# Side-chain swaps in a minibinder against a Bacillus Rhs protein

The target is the type IV secretion protein Rhs from Bacillus: MPDGSVARTGTNYSGKFQGAHDTSKASIQSRISNLESGGVKGTGNIGKGASGANEFDDILIDSYKNLRKNKEISGQAHHLNQDAAFRDYIPRNDGLSVKLEGNIFKDIDSPHYNAHKSLEDFWNIYRKNGDLAGLKPNLTDYNNALRDSLINVGLSEAQVNKAVSEAIKQQINAGLLADDFVPRIPGRINLPKPKP

The starting design is a 77-residue minibinder: NEEEVNELLEGVHVSDEEAKELVKILKDFFKKNGLKPPKVDEKYEEDPGVYFVQYVLESYKNPKAREFIKKLLKALQ

Backbone model:
């Protein structure tokens, strides 16, 4: 058993990451403090900042359950930590989400469609015909893809930074660290393609 | 409503071969229950996964099919 912690050995994680990271308990607390220090300005105002001075750059981030019920904000609830990839660690209803306009299966080029298309392009790198087929991205790779997907739909830099910071915080709270592999490379979401 | 079925479809991961089988299951459901099958643009048939998604969306417009479709999609999560 000389390589029981070998990365990139499959598409399903069944405990190898947790075993490899059992000694990182103090590191998790240090990383959480760093994220709160680095991103706390945006998240430290959660109890007050929803109505604060930064209203132009505010974006409502809430659990999927709460956000889909919020009828005062248009659009569809979009998981920041994609449910198909993270469901074994982050329950679907608890996943932090934002509202994006558009039905992803009908409204081609809508913000919600484009966010998913951007994520699909990222996953395709690792799927069977991709340049890195057979490998898995780590969470740093995913978080960069999430950031790119949100920039593509027109969120401001401040909104993107807030959303990605909250996504990372939720990953850490679920026991997932930056060097861990994504829990799952999801299957295709089967978005319709534009017509010429 | 449209948002409900989208939420269910976002969690469904199927191969092209599974998508073909699922469309057959949906067609059999409509036939066995005497329901009018949905009309789906044949242009989608070139991509079985996309066709399956569109077939679900059109099928979901029939209120009598909604509970079956919800159960099917939940089983595929």
């Amino acid at each position: 058993m000389p390589d029981g912690s070998v990365a990139r050995t499959g598409t399903n994680y069944s405990g190898k990451f947790q075993g490899a990271h059992d000694t990182s308990k103090a590191s998790i607390q240090s990383r959480i403090s760093n994220l709160e220090s680095g991103g706390v300005k945006g998240t430290g105002n959660i109890g007050k900042g929803a109505s604060g001075a930064n209203e132009f750059d505010d974006i409502l981030i809430d659990s999927y359950k709460n956000l889909r019920k919020n009828k005062e904000i248009s659009g569809q609830a979009h998981h920041l930590n994609q449910d198909a990839a993270f469901r074994d660690y982050i329950p679907r209803n608890d996943g932090l989400s934002v509202k994006l306009e558009g039905n992803i299966f009908k409204d081609i080029d809508s913000p919600h469609y484009n966010a998913h298309k951007s994520l699909e392009d990222f996953w395709n790198i690792y799927r069977k015909n991709g340049d890195l087929a057979g490998l898995k991205p780590n969470l740093t790779d995913y978080n960069n893809a999430l950031r790119d997907s949100l920039i593509n739909v027109g969120l401001s830099e401040a909104q993107v930074n807030k959303a990605v910071s909250e996504a990372i915080k939720q990953q850490i709270n679920a026991g997932l660290l930056a060097d861990d592999f994504v829990p799952r490379i999801p299957g295709r979401i089967n978005l319709p393609k534009p017509k010429p | 409503n449209e948002e409900e079925v989208n939420e269910l479809l976002e969690g469904v991961h199927v191969s092209d071969e599974e998508a073909k089988e699922l469309v057959k299951i949906l067609k059999d459901f409509f036939k066995k229950n005497g329901l009018k099958p949905p009309k789906v643009d044949e242009k989608y048939e070139e991509d079985p996964g996309v066709y399956f998604v569109q077939y679900v969306l059109e099928s979901y417009k029939n209120p009598k099919a909604r509970e079956f479709i919800k159960k099917l999609l939940k089983a595929l999560q």

The site combines two target loops with nearby helices. One loop presents Asn103, Ile104, Phe105 and Lys106, the other includes Pro186, Gly187, Arg188 and Asn190, and the helices add Arg68, Arg87 and Arg92. The binder meets them mainly with its first and third helices and the loop after helix 1.

All structures and outcomes here are computed predictions, not laboratory measurements. Each trial is compared with the parent sequence, meaning the best design up to that point.

## Trial 1: p.Asn6Glu/p.His13Glu/p.Val53Ala/p.Gln54Glu

These four swaps greatly impair predicted binding. In the parent sequence, binder Asn6, Val53 and Gln54 all contact target Phe105, while binder His13 rests against target Ala84, Pro186 and Gly187. The variant cannot be placed reliably. Disturbing three partners of one phenylalanine is a plausible cause, but no swap can be singled out.

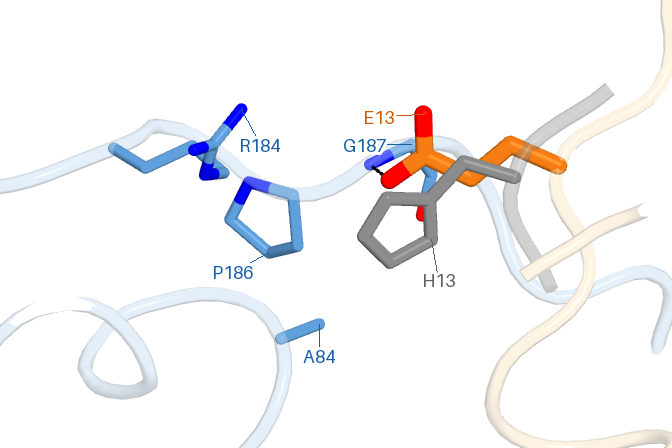
Binder p.His13Glu is shown with target Ala84, Arg184, Pro186 and Gly187, with the old side chain gray, the new one orange and the target blue. In every panel, a dashed line is a polar contact in that particular model; the text follows the consensus of the predictions, so the two can differ.

## Trial 2: p.Asn6Glu/p.Glu10Tyr/p.Val12Arg/p.Val50Ser

For the modelled complex, this combination is a strongly affinity-reducing change. Beforehand, binder Asn6 hydrogen-bonds to target Asn103, and binder Glu10 and Val50 lie against target Ile104 and Asn190, respectively. Afterwards, no dependable arrangement emerges to show which swap matters.

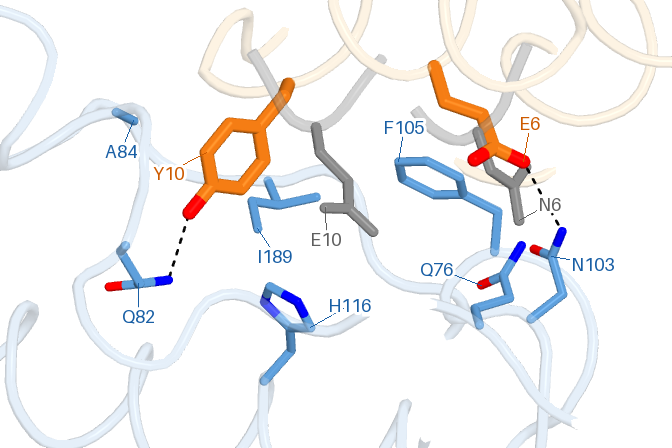
Binder p.Glu10Tyr and p.Asn6Glu appear with target residues including Asn103, Phe105 and His116.

## Trial 3: p.Glu10Met

What p.Glu10Met does to predicted binding is weaken it severely. Binder Glu10 contacts target Ile104, whereas methionine leaves the binder's placement uncertain. Methionine would ordinarily suit an isoleucine neighbour, so the carboxylate may contribute something this contact does not reveal.

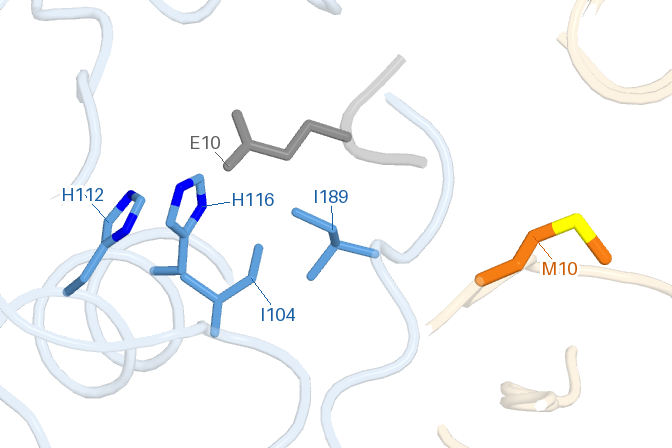
Binder p.Glu10Met is overlaid on the parent pose near target Ile104, His112, His116 and Ile189.

## Trial 4: p.Leu8Phe

The p.Leu8Phe swap hardly moves predicted binding. Both hydrophobic side chains only graze target Arg92. The binder shifts, with its Glu3 gaining contacts to target Gln76 and Ala77 while its backbone loses hydrogen bonds to target Arg87 and Arg92. Gains and losses may cancel, and the swap is not kept.

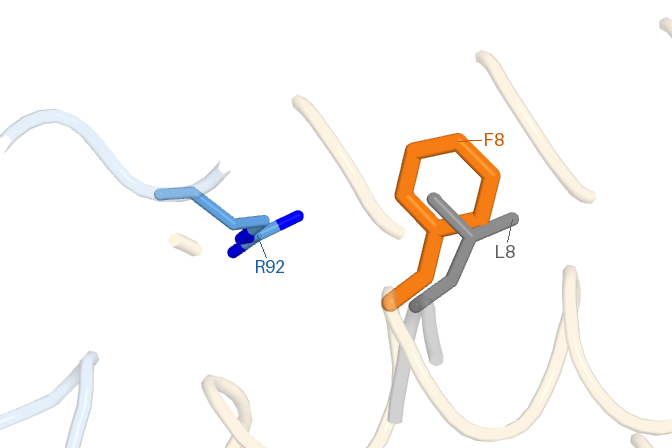
Binder p.Leu8Phe is shown beside target Arg92.

## Trial 5: p.Glu2Asp/p.Gly11Asp/p.Lys43Asn/p.Gly49Asp

In the model, this set is an affinity-reducing change. Binder Glu2 originally hydrogen-bonds to target Asn103, and the binder backbone at Gly11 to target Arg87. The variant has no trustworthy pose. Replacing two glycines with aspartates may crowd the interface, although the other swaps could also contribute.

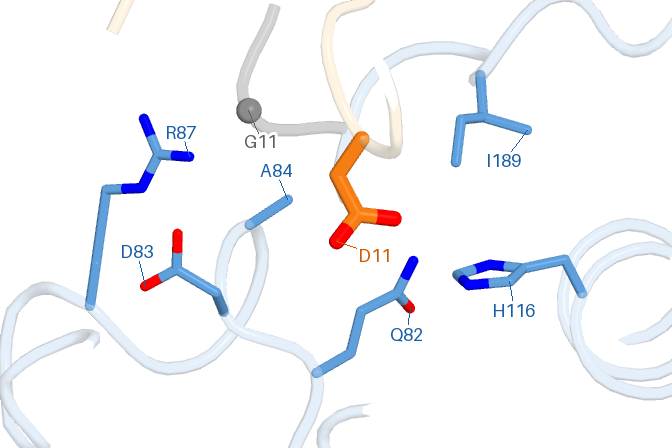
Binder p.Gly11Asp is overlaid on the parent pose near target Asp83, Ala84 and Arg87.

## Trial 6: p.Val14Tyr

The predicted effect of p.Val14Tyr is to strengthen binding. In the binder loop after helix 1, valine scarcely reaches target Asn190, whereas the longer, hydroxyl-bearing tyrosine hydrogen-bonds to it. The pose also shifts, bringing binder Glu18 and Leu22 against target Ile28 and giving up backbone bonds to target Arg87 and Arg92. The new bond may therefore be only part of the explanation. Tyr14 joins the parent sequence.

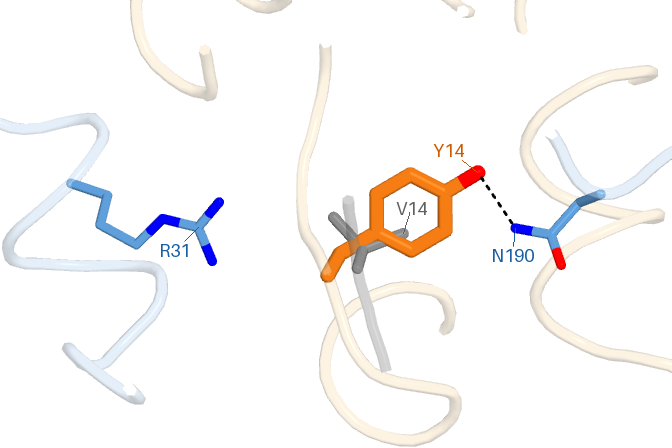
Binder p.Val14Tyr appears with target Arg31 and Asn190, with the old binder overlaid on the new pose.

## Trial 7: p.Leu8Asn

The p.Leu8Asn swap merits a look because it improves predicted binding. Binder Leu8, in helix 1, has no consistent target partner, while asparagine hydrogen-bonds to target Arg92. An amide oxygen can accept a bond from arginine, which may explain why asparagine helps where phenylalanine does not. Asn8 is carried forward.

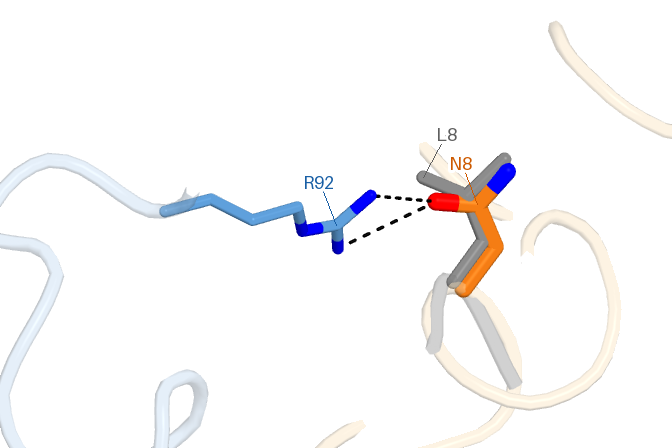
Binder p.Leu8Asn is shown beside target Arg92.

## Trial 8: p.Glu18Gln

For the computed complex, p.Glu18Gln is a strongly affinity-reducing change. Binder Glu18, in helix 2, lies against target Ile28, and the glutamine variant cannot be positioned with confidence. The swap removes a charge while preserving size, so that contact alone does not explain the loss.

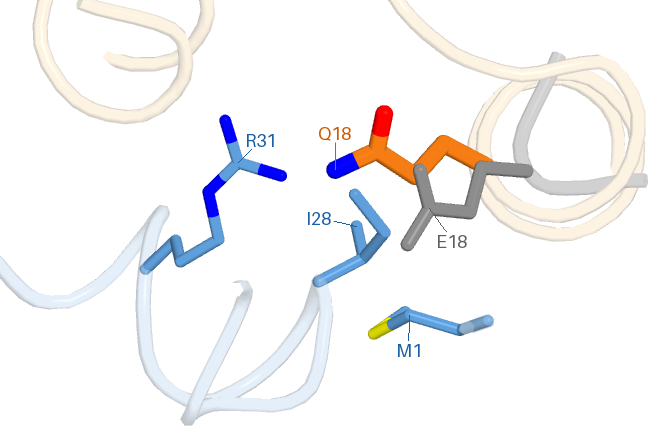
Binder p.Glu18Gln is overlaid on the parent pose near target Met1, Ile28 and Arg31.

## Trial 9: p.Glu7Asp/p.Val12Tyr/p.His13Leu/p.Glu18Asp

Together, these swaps leave predicted binding about as it is. Binder Asp7 gains a hydrogen bond to target Tyr64, binder Tyr12 bonds to target Asp83 and Arg87, and binder Leu13 pairs backbones with target Arg188. However, the contacts of binder His13 disappear, and binder Tyr14 loses its bond to target Asn190. The exchange appears roughly even, and the parent sequence stands.

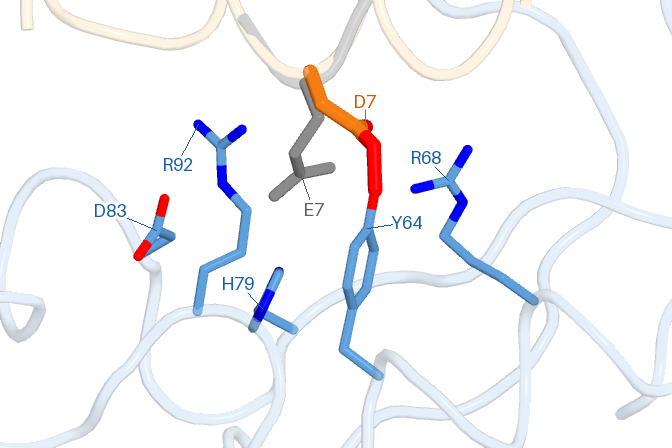
Binder p.Glu7Asp appears with target Tyr64, Arg68, His79, Asp83 and Arg92.

## Trial 10: p.Asn6Ser/p.Glu7Asp/p.Glu18Gln/p.Leu57Met

This combination improves predicted binding. Binder Ser6 preserves the contacts with target Asn103 and Phe105. Binder Glu7 sits near the like charge of target Asp83, whereas the shorter Asp7 avoids it and hydrogen-bonds to target Tyr64. In helix 3, binder Met57 extends leucine's contact with target Phe105 to target Lys106.

The pose shifts, and binder Gln18 has no stable target contact, which may be why a swap that is damaging alone is tolerated here. This trial cannot apportion credit, and all four swaps are carried forward.

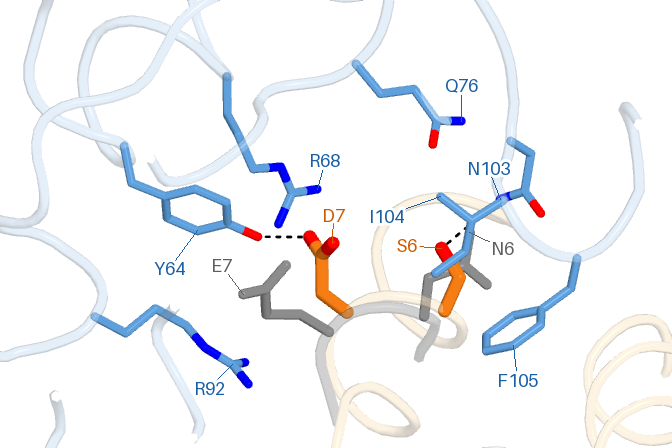
Binder p.Glu7Asp and p.Asn6Ser appear with target residues including Tyr64, Arg92, Asn103 and Phe105.

## Trial 11: p.Glu10Met/p.Gly11Arg/p.Val12Thr/p.Tyr14Val

This set is predicted to be an affinity-reducing change. The binder adopts a different pose, in which its residues 10 and 11 no longer engage target Ile104 and Gly187. Binder Val14 touches target Asn190 without tyrosine's hydrogen bond. The loop seems to lose several anchors at once.

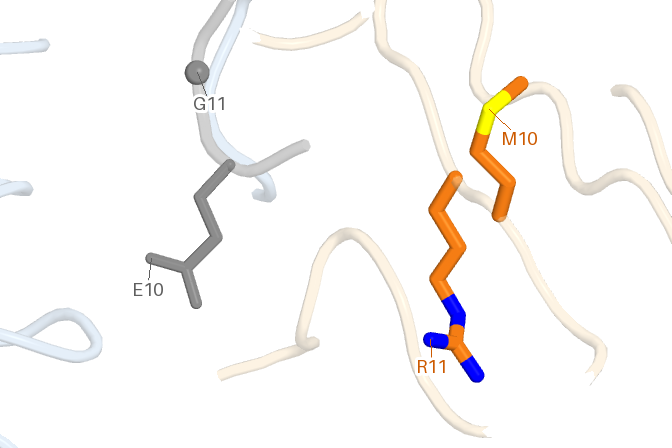
Binder p.Glu10Met and p.Gly11Arg are shown with the old binder overlaid on the new pose and no target residue near enough to draw.

## Trial 12: p.Gly11Leu

What p.Gly11Leu does to modelled binding is weaken it sharply. Binder Gly11 forms a backbone-to-backbone hydrogen bond with target Gly187, and the leucine variant finds no reliable placement. This close approach probably depends on glycine's small size or flexibility.

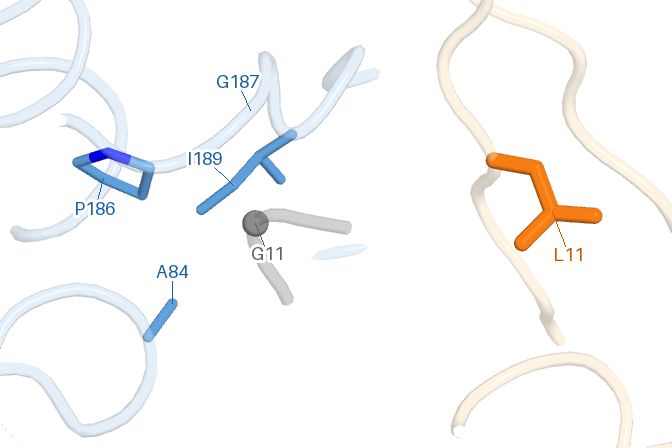
Binder p.Gly11Leu is overlaid on the parent pose near target Ala84, Pro186, Gly187 and Ile189.

## Trial 13: p.Asp7Leu/p.Gln18Val/p.Val50Ile/p.Glu58Tyr

These swaps greatly impair expected binding. Leucine cannot reproduce the side-chain hydrogen bond from binder Asp7 to target Tyr64, nor tyrosine the salt bridge from binder Glu58 to target Lys106. Losing these acids is a plausible cause, but the pose is uncertain and the four effects are inseparable.

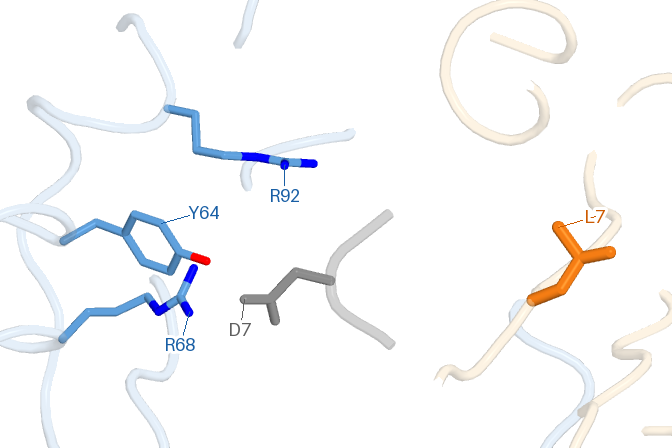
Binder p.Asp7Leu is overlaid on the parent pose near target Tyr64, Arg68 and Arg92.

## Trial 14: p.Met57Leu

For the modelled complex, p.Met57Leu is a strongly affinity-reducing change. Leucine still contacts target Phe105 and Lys106, but binder Glu2 loses its backbone bond to target Asn103, and binder Glu3 its salt bridge with target Arg68. This reversal isolates binder Met57 as important in this sequence. Its flexible, unbranched chain may let helix 1 seat more favorably.

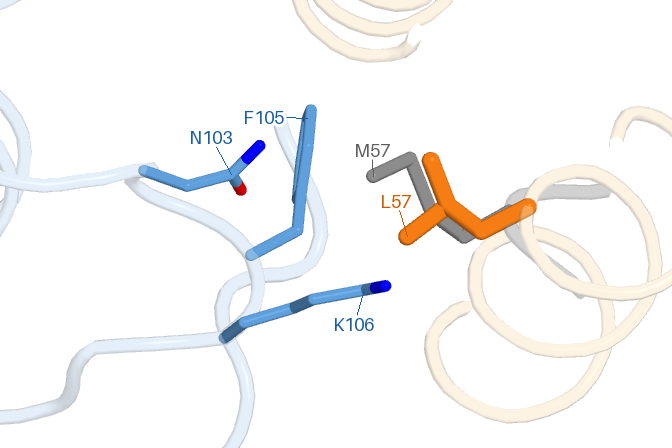
Binder p.Met57Leu appears with target Asn103, Phe105 and Lys106.

## Trial 15: p.Asn1Asp/p.Asn8Trp/p.Val12Thr/p.Lys43Tyr

The computed effect of these swaps is to weaken binding. Binder Asp1 gains a salt bridge with target Arg68, and binder Tyr43 engages target Pro194 through Pro196. Binder Trp8, however, lies against target Arg92 without asparagine's hydrogen bond. That loss may outweigh the additions, which include further salt bridges, although this trial does not isolate it.

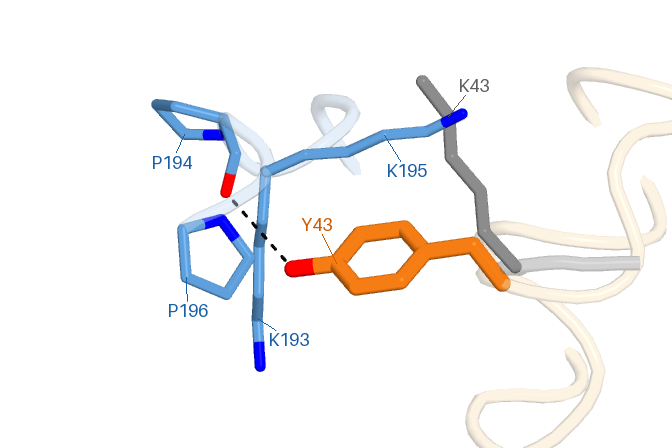
Binder p.Lys43Tyr appears with target Lys193, Pro194, Lys195 and Pro196.

## Trial 16: p.Asn8His

The p.Asn8His swap merits a look because it severely impairs predicted binding. Histidine only brushes target Arg92, losing asparagine's hydrogen bond, and the salt bridge from binder Glu3 to target Arg68 also disappears. Polarity alone seems insufficient here, and the amide's geometry probably matters.

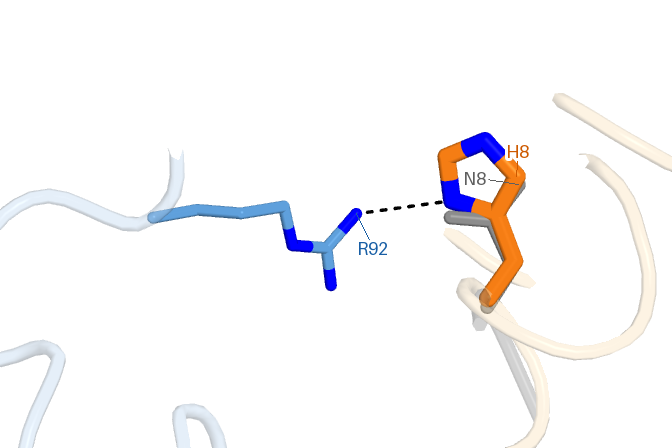
Binder p.Asn8His is shown beside target Arg92.

## Trial 17: p.Ser15Gln

In the model, p.Ser15Gln is an affinity-reducing change. Neither residue at this binder loop position contacts the target consistently. The pose shifts and binder His13 gains contacts with target Arg184, which leaves the decline unexplained.

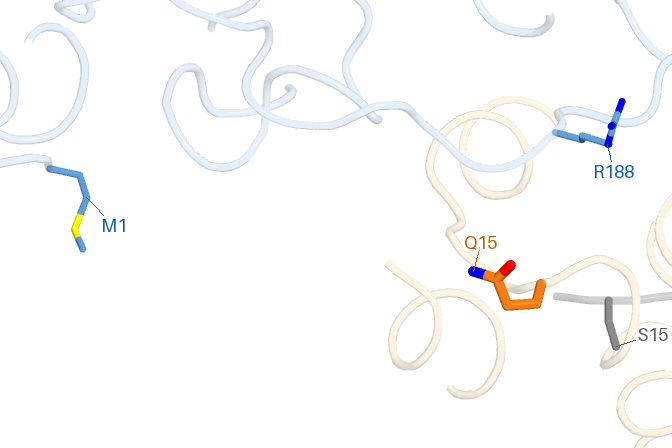
Binder p.Ser15Gln appears with target Met1 and Arg188.

## Trial 18: p.Glu3Asp

What p.Glu3Asp does to predicted binding is weaken it greatly. Binder Glu3, in helix 1, forms a salt bridge with target Arg68 and a hydrogen bond to the backbone of target Ala77. Aspartate, one methylene shorter, engages only target Gln76. With charge unchanged, reach is the likely difference.

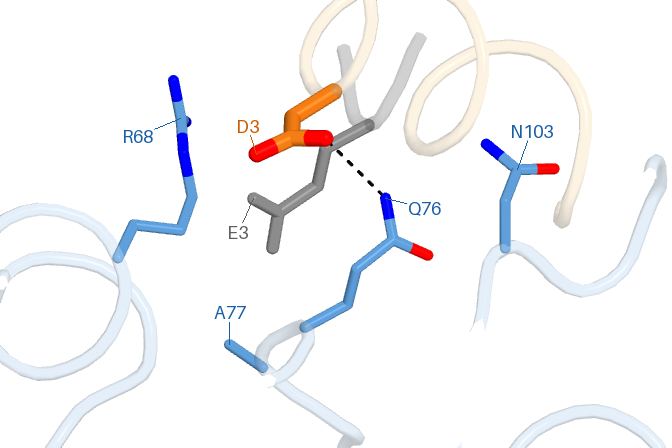
Binder p.Glu3Asp appears with target Arg68, Gln76, Ala77 and Asn103.

## The resulting design

The best design comes from trial 10: NEEEVSDNLEGVHYSDEQAKELVKILKDFFKKNGLKPPKVDEKYEEDPGVYFVQYVMESYKNPKAREFIKKLLKALQ

It carries p.Asn6Ser/p.Glu7Asp/p.Leu8Asn/p.Val14Tyr/p.Glu18Gln/p.Leu57Met. Its interface is modelled with confidence, and its predicted binding is far better than that of the starting design.

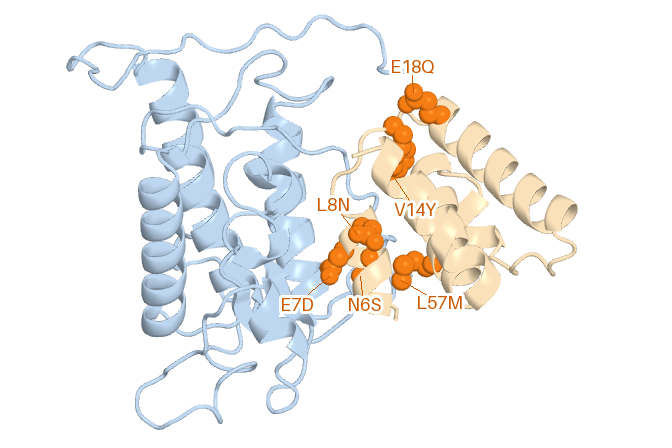
The final complex shows the target in pale blue and the binder in pale orange, with side chains that differ from the start as orange spheres.

## What this target wants from a binder

Along binder helix 1, the predictions favor precisely sized polar groups: a long acid at position 3 for target Arg68, and a compact amide at position 8 for target Arg92. Binder Ser6 and Asp7 bond to target Asn103 and Tyr64, respectively, although neither is tested alone. In the following binder loop, the preferences are Glu10 beside target Ile104, Gly11 against target Gly187, and Tyr14 reaching target Asn190.

Around target Phe105, the favored design places hydrophobic binder Leu9, Val53 and Met57, with methionine strongly preferred to leucine at 57. Binder Asp16 and Glu58 supply opposite charges for target Arg188 and Lys106.

The predictions argue against shortening binder Glu3, making position 10 hydrophobic, adding bulk at position 11 or replacing Asn8 with a ring. Extra contacts bring no assured gain in predicted binding when existing hydrogen bonds are lost in exchange.